# A nanobody against a Bosea response regulator domain

The surface we are looking at is mostly helical, with exposed methionines lying among acidic side chains and a strand running alongside. It belongs to a response regulatory domain-containing protein from an unclassified Bosea, and our binder is a 124-residue nanobody.

Target sequence: MSSLVVLVVEDDAMIRMDVVSMIEDAGIEVVEASNADEAILLLESRPEITVVFTDIEMPGSMNGLKLAFAVRDRWPPVTIIIASGRIRPQPDEMPTDVTFLRKPYSEASVMEAVRRAA

Starting nanobody: QVQLVESGGGLVQTGDSLRLSCAASGRTSSIRGMGWFRQAPGKERELVAAITASGSSTYYADFAKGRFTISRDNAKNMLYLRMSSLKPEDTAVYYCAAKVRGSYFGDIERWDYWGQGTQVTVSS

Structure prediction before any mutation:
Amino acid sequence: MSSLVVLVVEDDAMIRMDVVSMIEDAGIEVVEASNADEAILLLESRPEITVVFTDIEMPGSMNGLKLAFAVRDRWPPVTIIIASGRIRPQPDEMPTDVTFLRKPYSEASVMEAVRRAA
Amino acid sequence: QVQLVESGGGLVQTGDSLRLSCAASGRTSSIRGMGWFRQAPGKERELVAAITASGSSTYYADFAKGRFTISRDNAKNMLYLRMSSLKPEDTAVYYCAAKVRGSYFGDIERWDYWGQGTQVTVSS
């Protein structure tokens, strides 16, 4: 199997560290971003990224849902995992073939979503 | 079993810099995260900064952002906290801590190993 590289996009530093560390514990390479703009720059410079794990509720010019649409449009092979605590978007409000993960999520649920993305 | 030993504490003046060190020994390959906590008299122990074992991700408490830097030297099994622009409010016992799971960094009860602490005192 090819190497799995996960981009974690989350503005809350503690949540981001937890998710990054959960995925790294499984031996999977992780790249982190604190907002959608940073995530786009990483996707443009790091073609080895195969999965995007993003929180919907991020401040700034682009939220996680807009990021997910951009990823599907510009990097169609990349698998998308969307996490949300309060909002459950309708299926037509999300890109196709997205894995949705409800907060609060456990280590087990994060890893199941990441493994499905492989 | 992991043992943690802090050093580098002391008495300094407002505005000074100080570097704390933590030497880890024992089964250090089991460590998935490390961090610095502090406890001022009459206050609860609080997370200052944390770092993943790989060094790929860091966290800083709001009071530490822009002033403190956590880093690791994995070859030497050392954890560092460089503190700059110190204030009297930073006066506390500083503890090195380690955890064997790479999750729930904000939950103090999930930190497995602790040093004995090193006193930092910042005078005006």

Numbering runs sequentially along each chain, with no antibody scheme. All structures and outcomes here come from comparing computer predictions, and none is measured.

At the start, the nanobody's CDR2 covers the target's A13, M14, M17 and V20 and hydrogen-bonds to its E24 and E32. CDR3 meets target M14, M17, D18, S21, M22, D25 and E107, while CDR1 pairs R32 with target D25. Each trial mutates the current lead, the best nanobody so far, and is judged against it.

## Trial 1: S56Q and Y59E

With S56Q and Y59E in CDR2, the design ranks far lower. The model cannot place it reliably, so we have only the old contacts: S56 hydrogen-bonds to target E24, and Y59 lies against target A13, M14 and M17. Putting a negative charge on that nonpolar patch may be costly, though the two mutations cannot be separated.

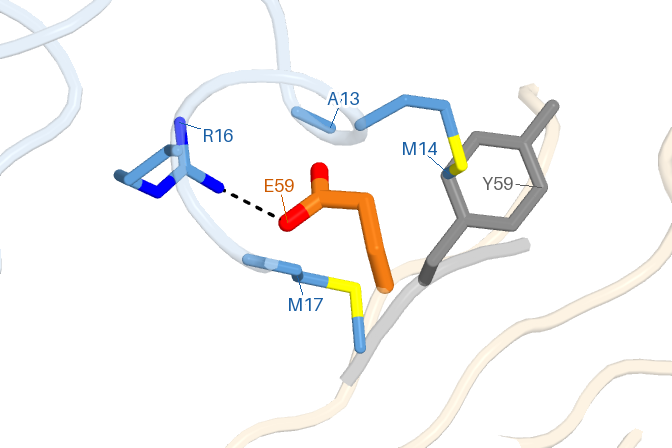
Y59E near target A13, M14, R16 and M17, with the old side chain gray, the new one orange and target residues blue. Here and below, any dashes link polar atoms that lie close in one sampled model; the text counts only contacts that most of the models share.

## Trial 2: I51V, T58M and R101L

I51V, T58M and R101L give lower predicted affinity. The two CDR2 positions only graze target M17, before and after. In CDR3, leucine cannot keep R101's salt bridge to target E107, and the backbone hydrogen bond from binder G102 to target M22 also goes. Those polar losses are a plausible cause.

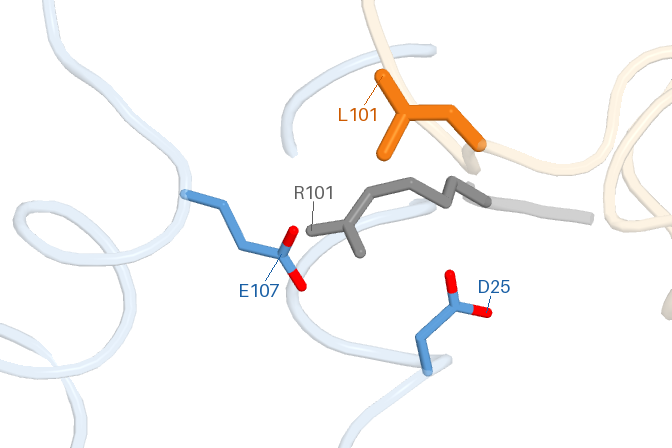
R101L with target D25 and E107.

## Trial 3: R32N, R101W and G102L

Combining R32N, R101W and G102L drops the design far down the ranking, and its placement is uncertain. The arginines that formed salt bridges to target D25 and E107 are both gone. Leucine also adds bulk where G102's backbone bonds to target S21, M22 and D25. Any of these could matter.

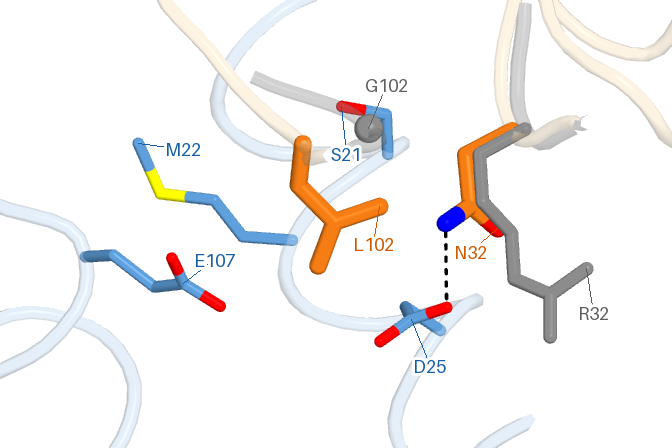
G102L and R32N with target S21, M22, D25 and E107.

## Trial 4: S54R, S103P and W111Y

S54R, S103P and W111Y rank higher, and this becomes the current lead. In CDR2, R54 only brushes target E24, where serine made a hydrogen bond. In CDR3, P103 rests on target M22 as serine did, and position 111 has no lasting target contact either way. Binder S57 gains contact with target M17 while Y59 loses it, and G102 loses its backbone bond to M22.

These contacts do not explain the gain. Proline might steady the loop, and arginine might suit the acidic surroundings, but neither is tested alone.

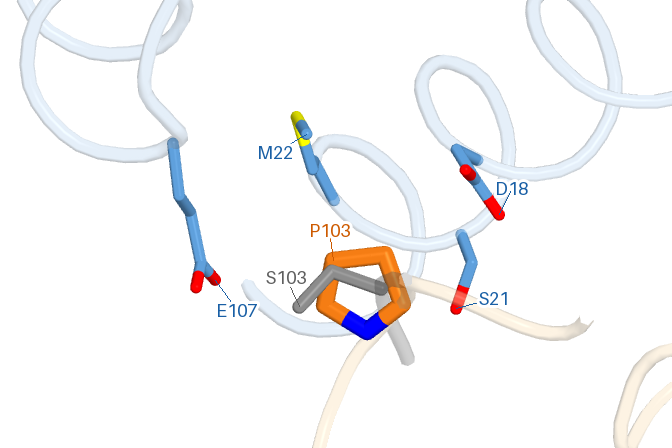
S103P with target D18, S21, M22 and E107.

## Trial 5: R32H and A50R

Predicted affinity is far lower with R32H and A50R, and no reliable complex emerges. In the current lead, R32 leans on target D25, and CDR2's small A50 sits against target M17. A long, charged arginine may not fit beside that methionine, although the histidine could contribute too.

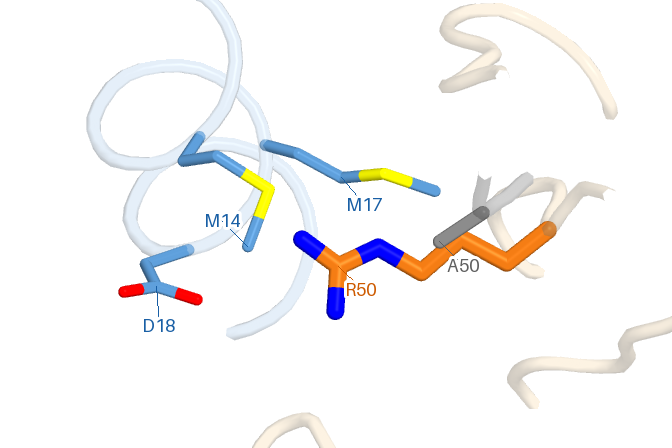
A50R with target M14, M17 and D18.

## Trial 6: R32K and Y104I

The pair R32K and Y104I ranks lower. Lysine keeps the charge but only skims target S21 and D25, where arginine lay against D25. In CDR3, I104 keeps the backbone hydrogen bond to target D18 but loses tyrosine's contact with M22. The fit seems to loosen at both sites.

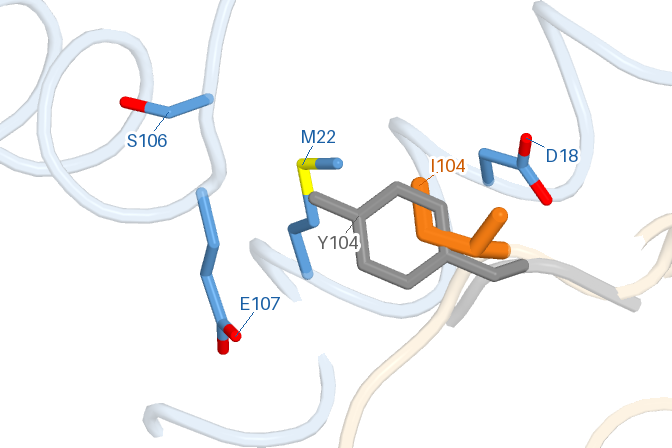
Y104I with target D18, M22, S106 and E107.

## Trial 7: S56R, Y59M and F105N

S56R, Y59M and F105N rank far below the current lead, with no trustworthy arrangement to inspect. Previously, S56 bonded to target E24, Y59 covered target A13 and M14, and CDR3's F105 covered target M14, M17 and S21 while its backbone bonded to D18. Removing both aromatic rings probably leaves the methionine patch poorly covered.

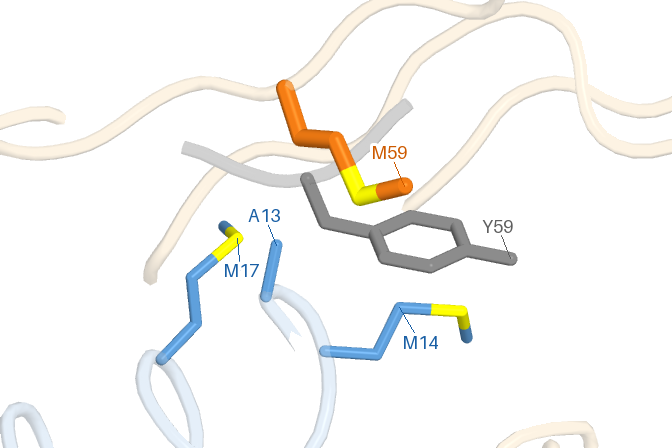
Y59M with target A13, M14 and M17.

## Trial 8: S56T, S57A and G102R

For S56T, S57A and G102R, predicted affinity falls. T56 keeps the hydrogen bond to target E24 and nestles against it. R102 forms a salt bridge with target E107, where glycine only grazed S21 and D25. But A57 retains just the target M17 contact, giving up V20 and the hydrogen bond to E32. A new salt bridge, then, does not guarantee a better design.

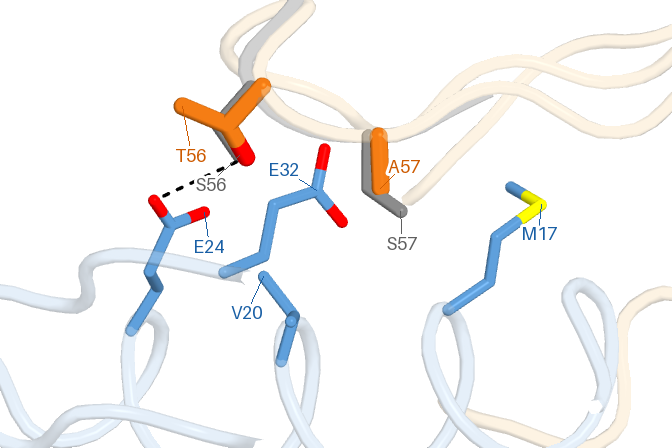
S56T and S57A with target M17, V20, E24 and E32.

## Trial 9: S57P, G102R and Y104Q

The design carrying S57P, G102R and Y104Q ranks far lower, and the model finds no convincing way to seat it. Proline removes the hydroxyl that reached target E32 and constrains the CDR2 backbone, while glutamine replaces the ring that touched target M22. Since G102R allowed a defined complex in trial 8, it seems unlikely to be the whole explanation.

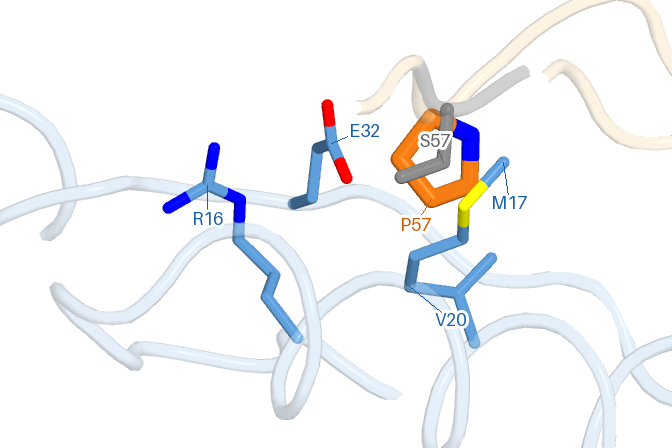
S57P, with the variant laid onto the earlier design's pose, beside target R16, M17, V20 and E32.

## Trial 10: S57V and Y104P

S57V with Y104P lowers predicted affinity. Valine preserves contact with target M17 and V20 but cannot hydrogen-bond to E32. P104, lacking a backbone NH, loses the bond to target D18, and the M22 contact goes too. Binder T52 also leaves target M17. New contacts, from R54 to the target E24 backbone and from F105 to target D18, apparently do not compensate.

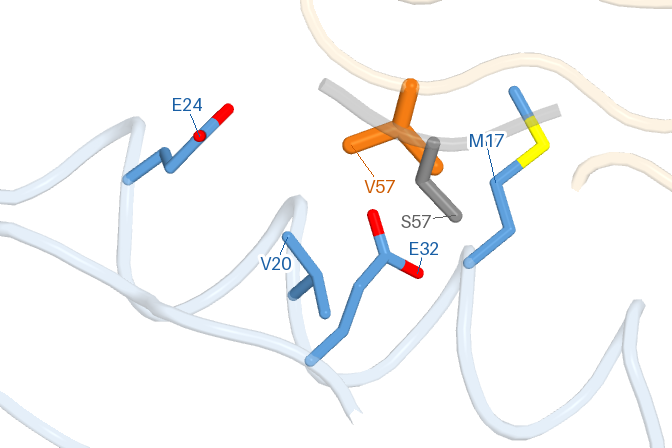
S57V with target M17, V20, E24 and E32.

## Trial 11: I51F, R54K and Y59I

Three CDR2 mutations, I51F, R54K and Y59I, rank far lower and leave the binding geometry unresolved. I51 and R54 had only glancing contacts, with target M17 and E24 respectively, whereas Y59 covered target A13 and M14. Every replacement of that tyrosine so far accompanies a large drop, which suggests it matters, though it never changes alone.

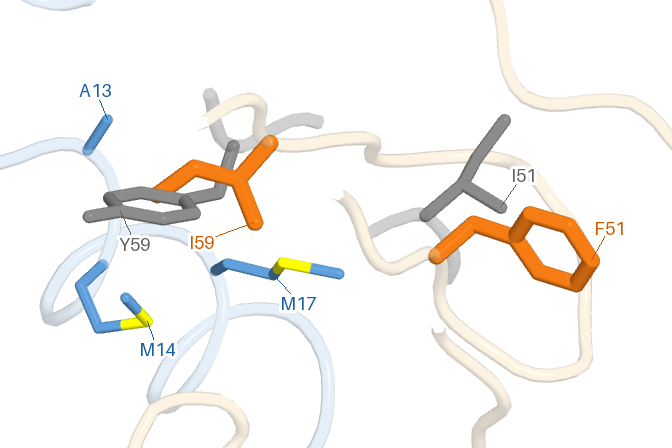
Y59I and I51F with target A13, M14 and M17.

## Trial 12: I51A and S56R

I51A and S56R place the design below the current lead. Position 51 still just brushes target M17. R56 gives up serine's hydrogen bond to target E24 and only grazes V30 and E32. A short hydroxyl seems to reach E24 better than a long, positive side chain, though shrinking I51 could also unsettle the loop.

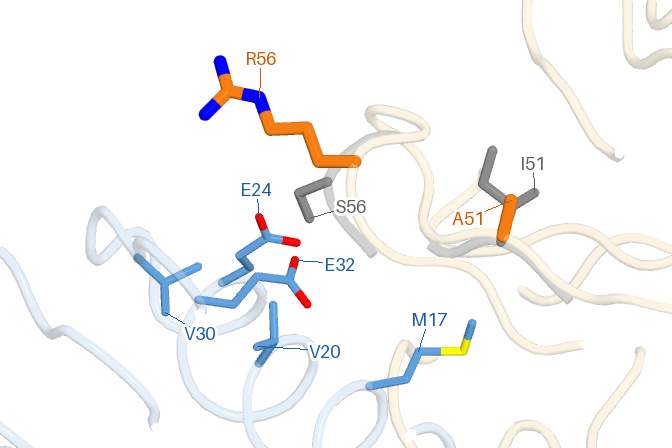
S56R and I51A with target M17, V20, E24, V30 and E32.

## Trial 13: S29F and A53G

Predicted affinity rises with S29F and A53G, giving a new current lead. CDR1 position 29 has no persistent target contact before or after. Nor did A53 in CDR2, but G53 now makes a backbone hydrogen bond to target E24. Binder T52 and the R54 backbone also bond to E24, and T52 meets target S21, while Y104 loses target M22. CDR2 seems to settle around the glutamate, though an indirect effect of F29 remains possible.

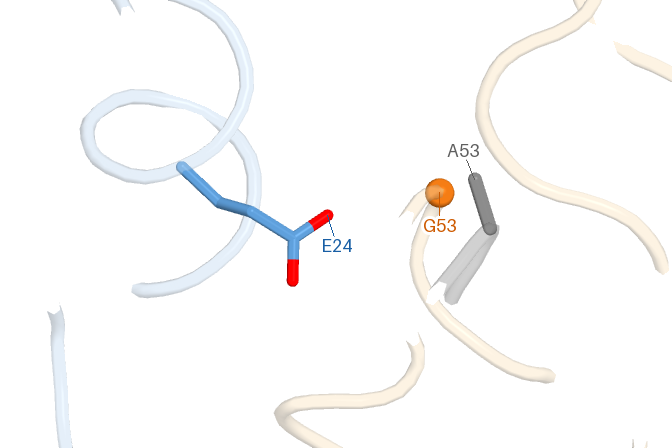
A53G with target E24.

## Trial 14: T58D and R101Y

T58D and R101Y leave the ranking about level, so the current lead stays. Position 58 remains at the fringe of target M17 and E32. Y101 trades the salt bridge with target E107 for a hydrogen bond and close contact. Set beside the leucine of trial 2, this suggests that a polar partner for E107 may serve without being charged.

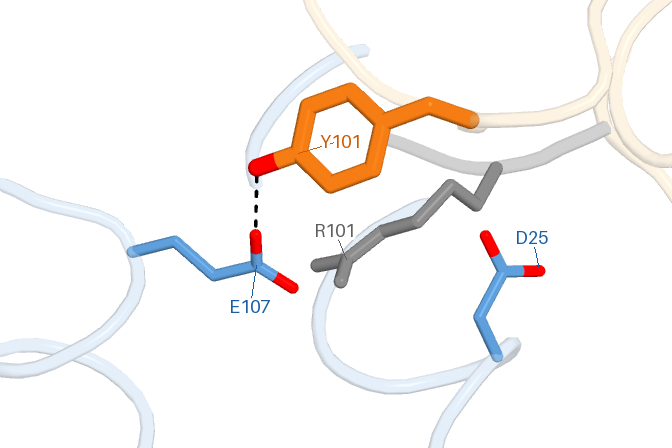
R101Y with target D25 and E107.

## Trial 15: G53S, P103T and G106A

With G53S, P103T and G106A, the design ranks lower. Each adds contact: S53 keeps the backbone bond and adds side-chain bonds to target E24 and D25, T103 touches target D18 as well as M22, and A106 presses on target M14, which glycine only skimmed. Yet binder R101 loses its salt bridge to target E107, and F105 its backbone bond to D18. A shift in CDR3 may outweigh the local gains.

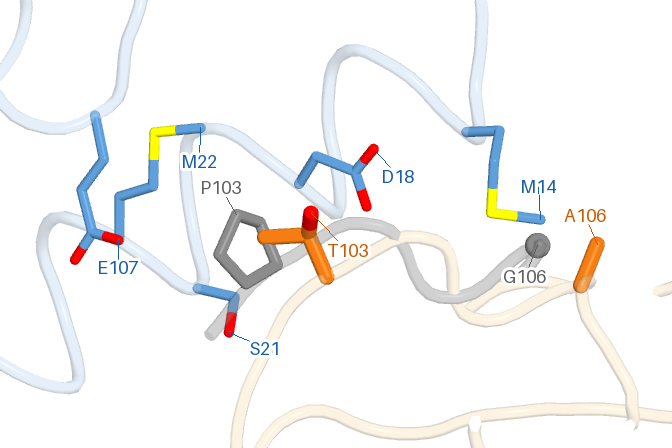
P103T and G106A with target M14, D18, S21, M22 and E107.

## The final design

The best design overall comes from trial 13 and carries S29F, A53G, S54R, S103P and W111Y. It ranks far higher than the start, with a confidently predicted interface.

Final nanobody: QVQLVESGGGLVQTGDSLRLSCAASGRTFSIRGMGWFRQAPGKERELVAAITGRGSSTYYADFAKGRFTISRDNAKNMLYLRMSSLKPEDTAVYYCAAKVRGPYFGDIERYDYWGQGTQVTVSS

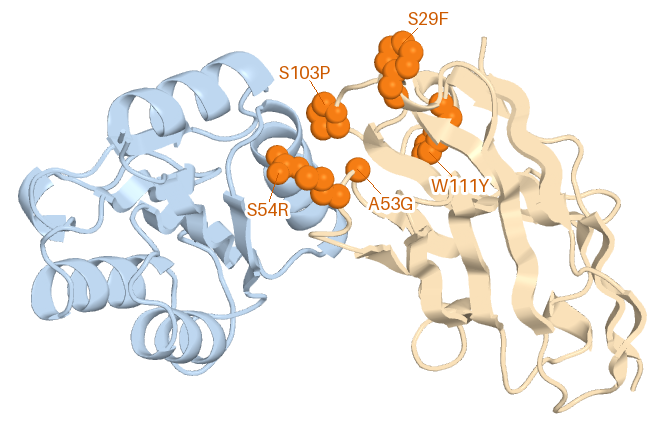
The final complex, with the target pale blue, the binder pale orange and side chains that differ from the start as orange spheres.

## What this target wants

The predictions favor nonpolar cover for the target's methionines: binder Y59 and F105 as aromatic rings around M17, a small A50 beside them, and P103 against M22.

Around that core, they favor well-placed hydrogen-bond donors. Target E24 takes bonds from binder T52, S56 and the backbone of G53, R54 and S56. Target E32 pairs with the hydroxyl of binder S57, and target D18 with the backbone of binder Y104 and F105. Arginine suits binder position 32 against target D25, and arginine or tyrosine suits position 101 against target E107.

Because the mutations come in groups, these preferences are inferences. The predictions argue against replacing the aromatic rings, crowding position 50, putting long side chains at 56, removing the hydroxyl at 57 or placing proline at 104. Above all, they disfavor adding contacts at the expense of the polar bonds already in place.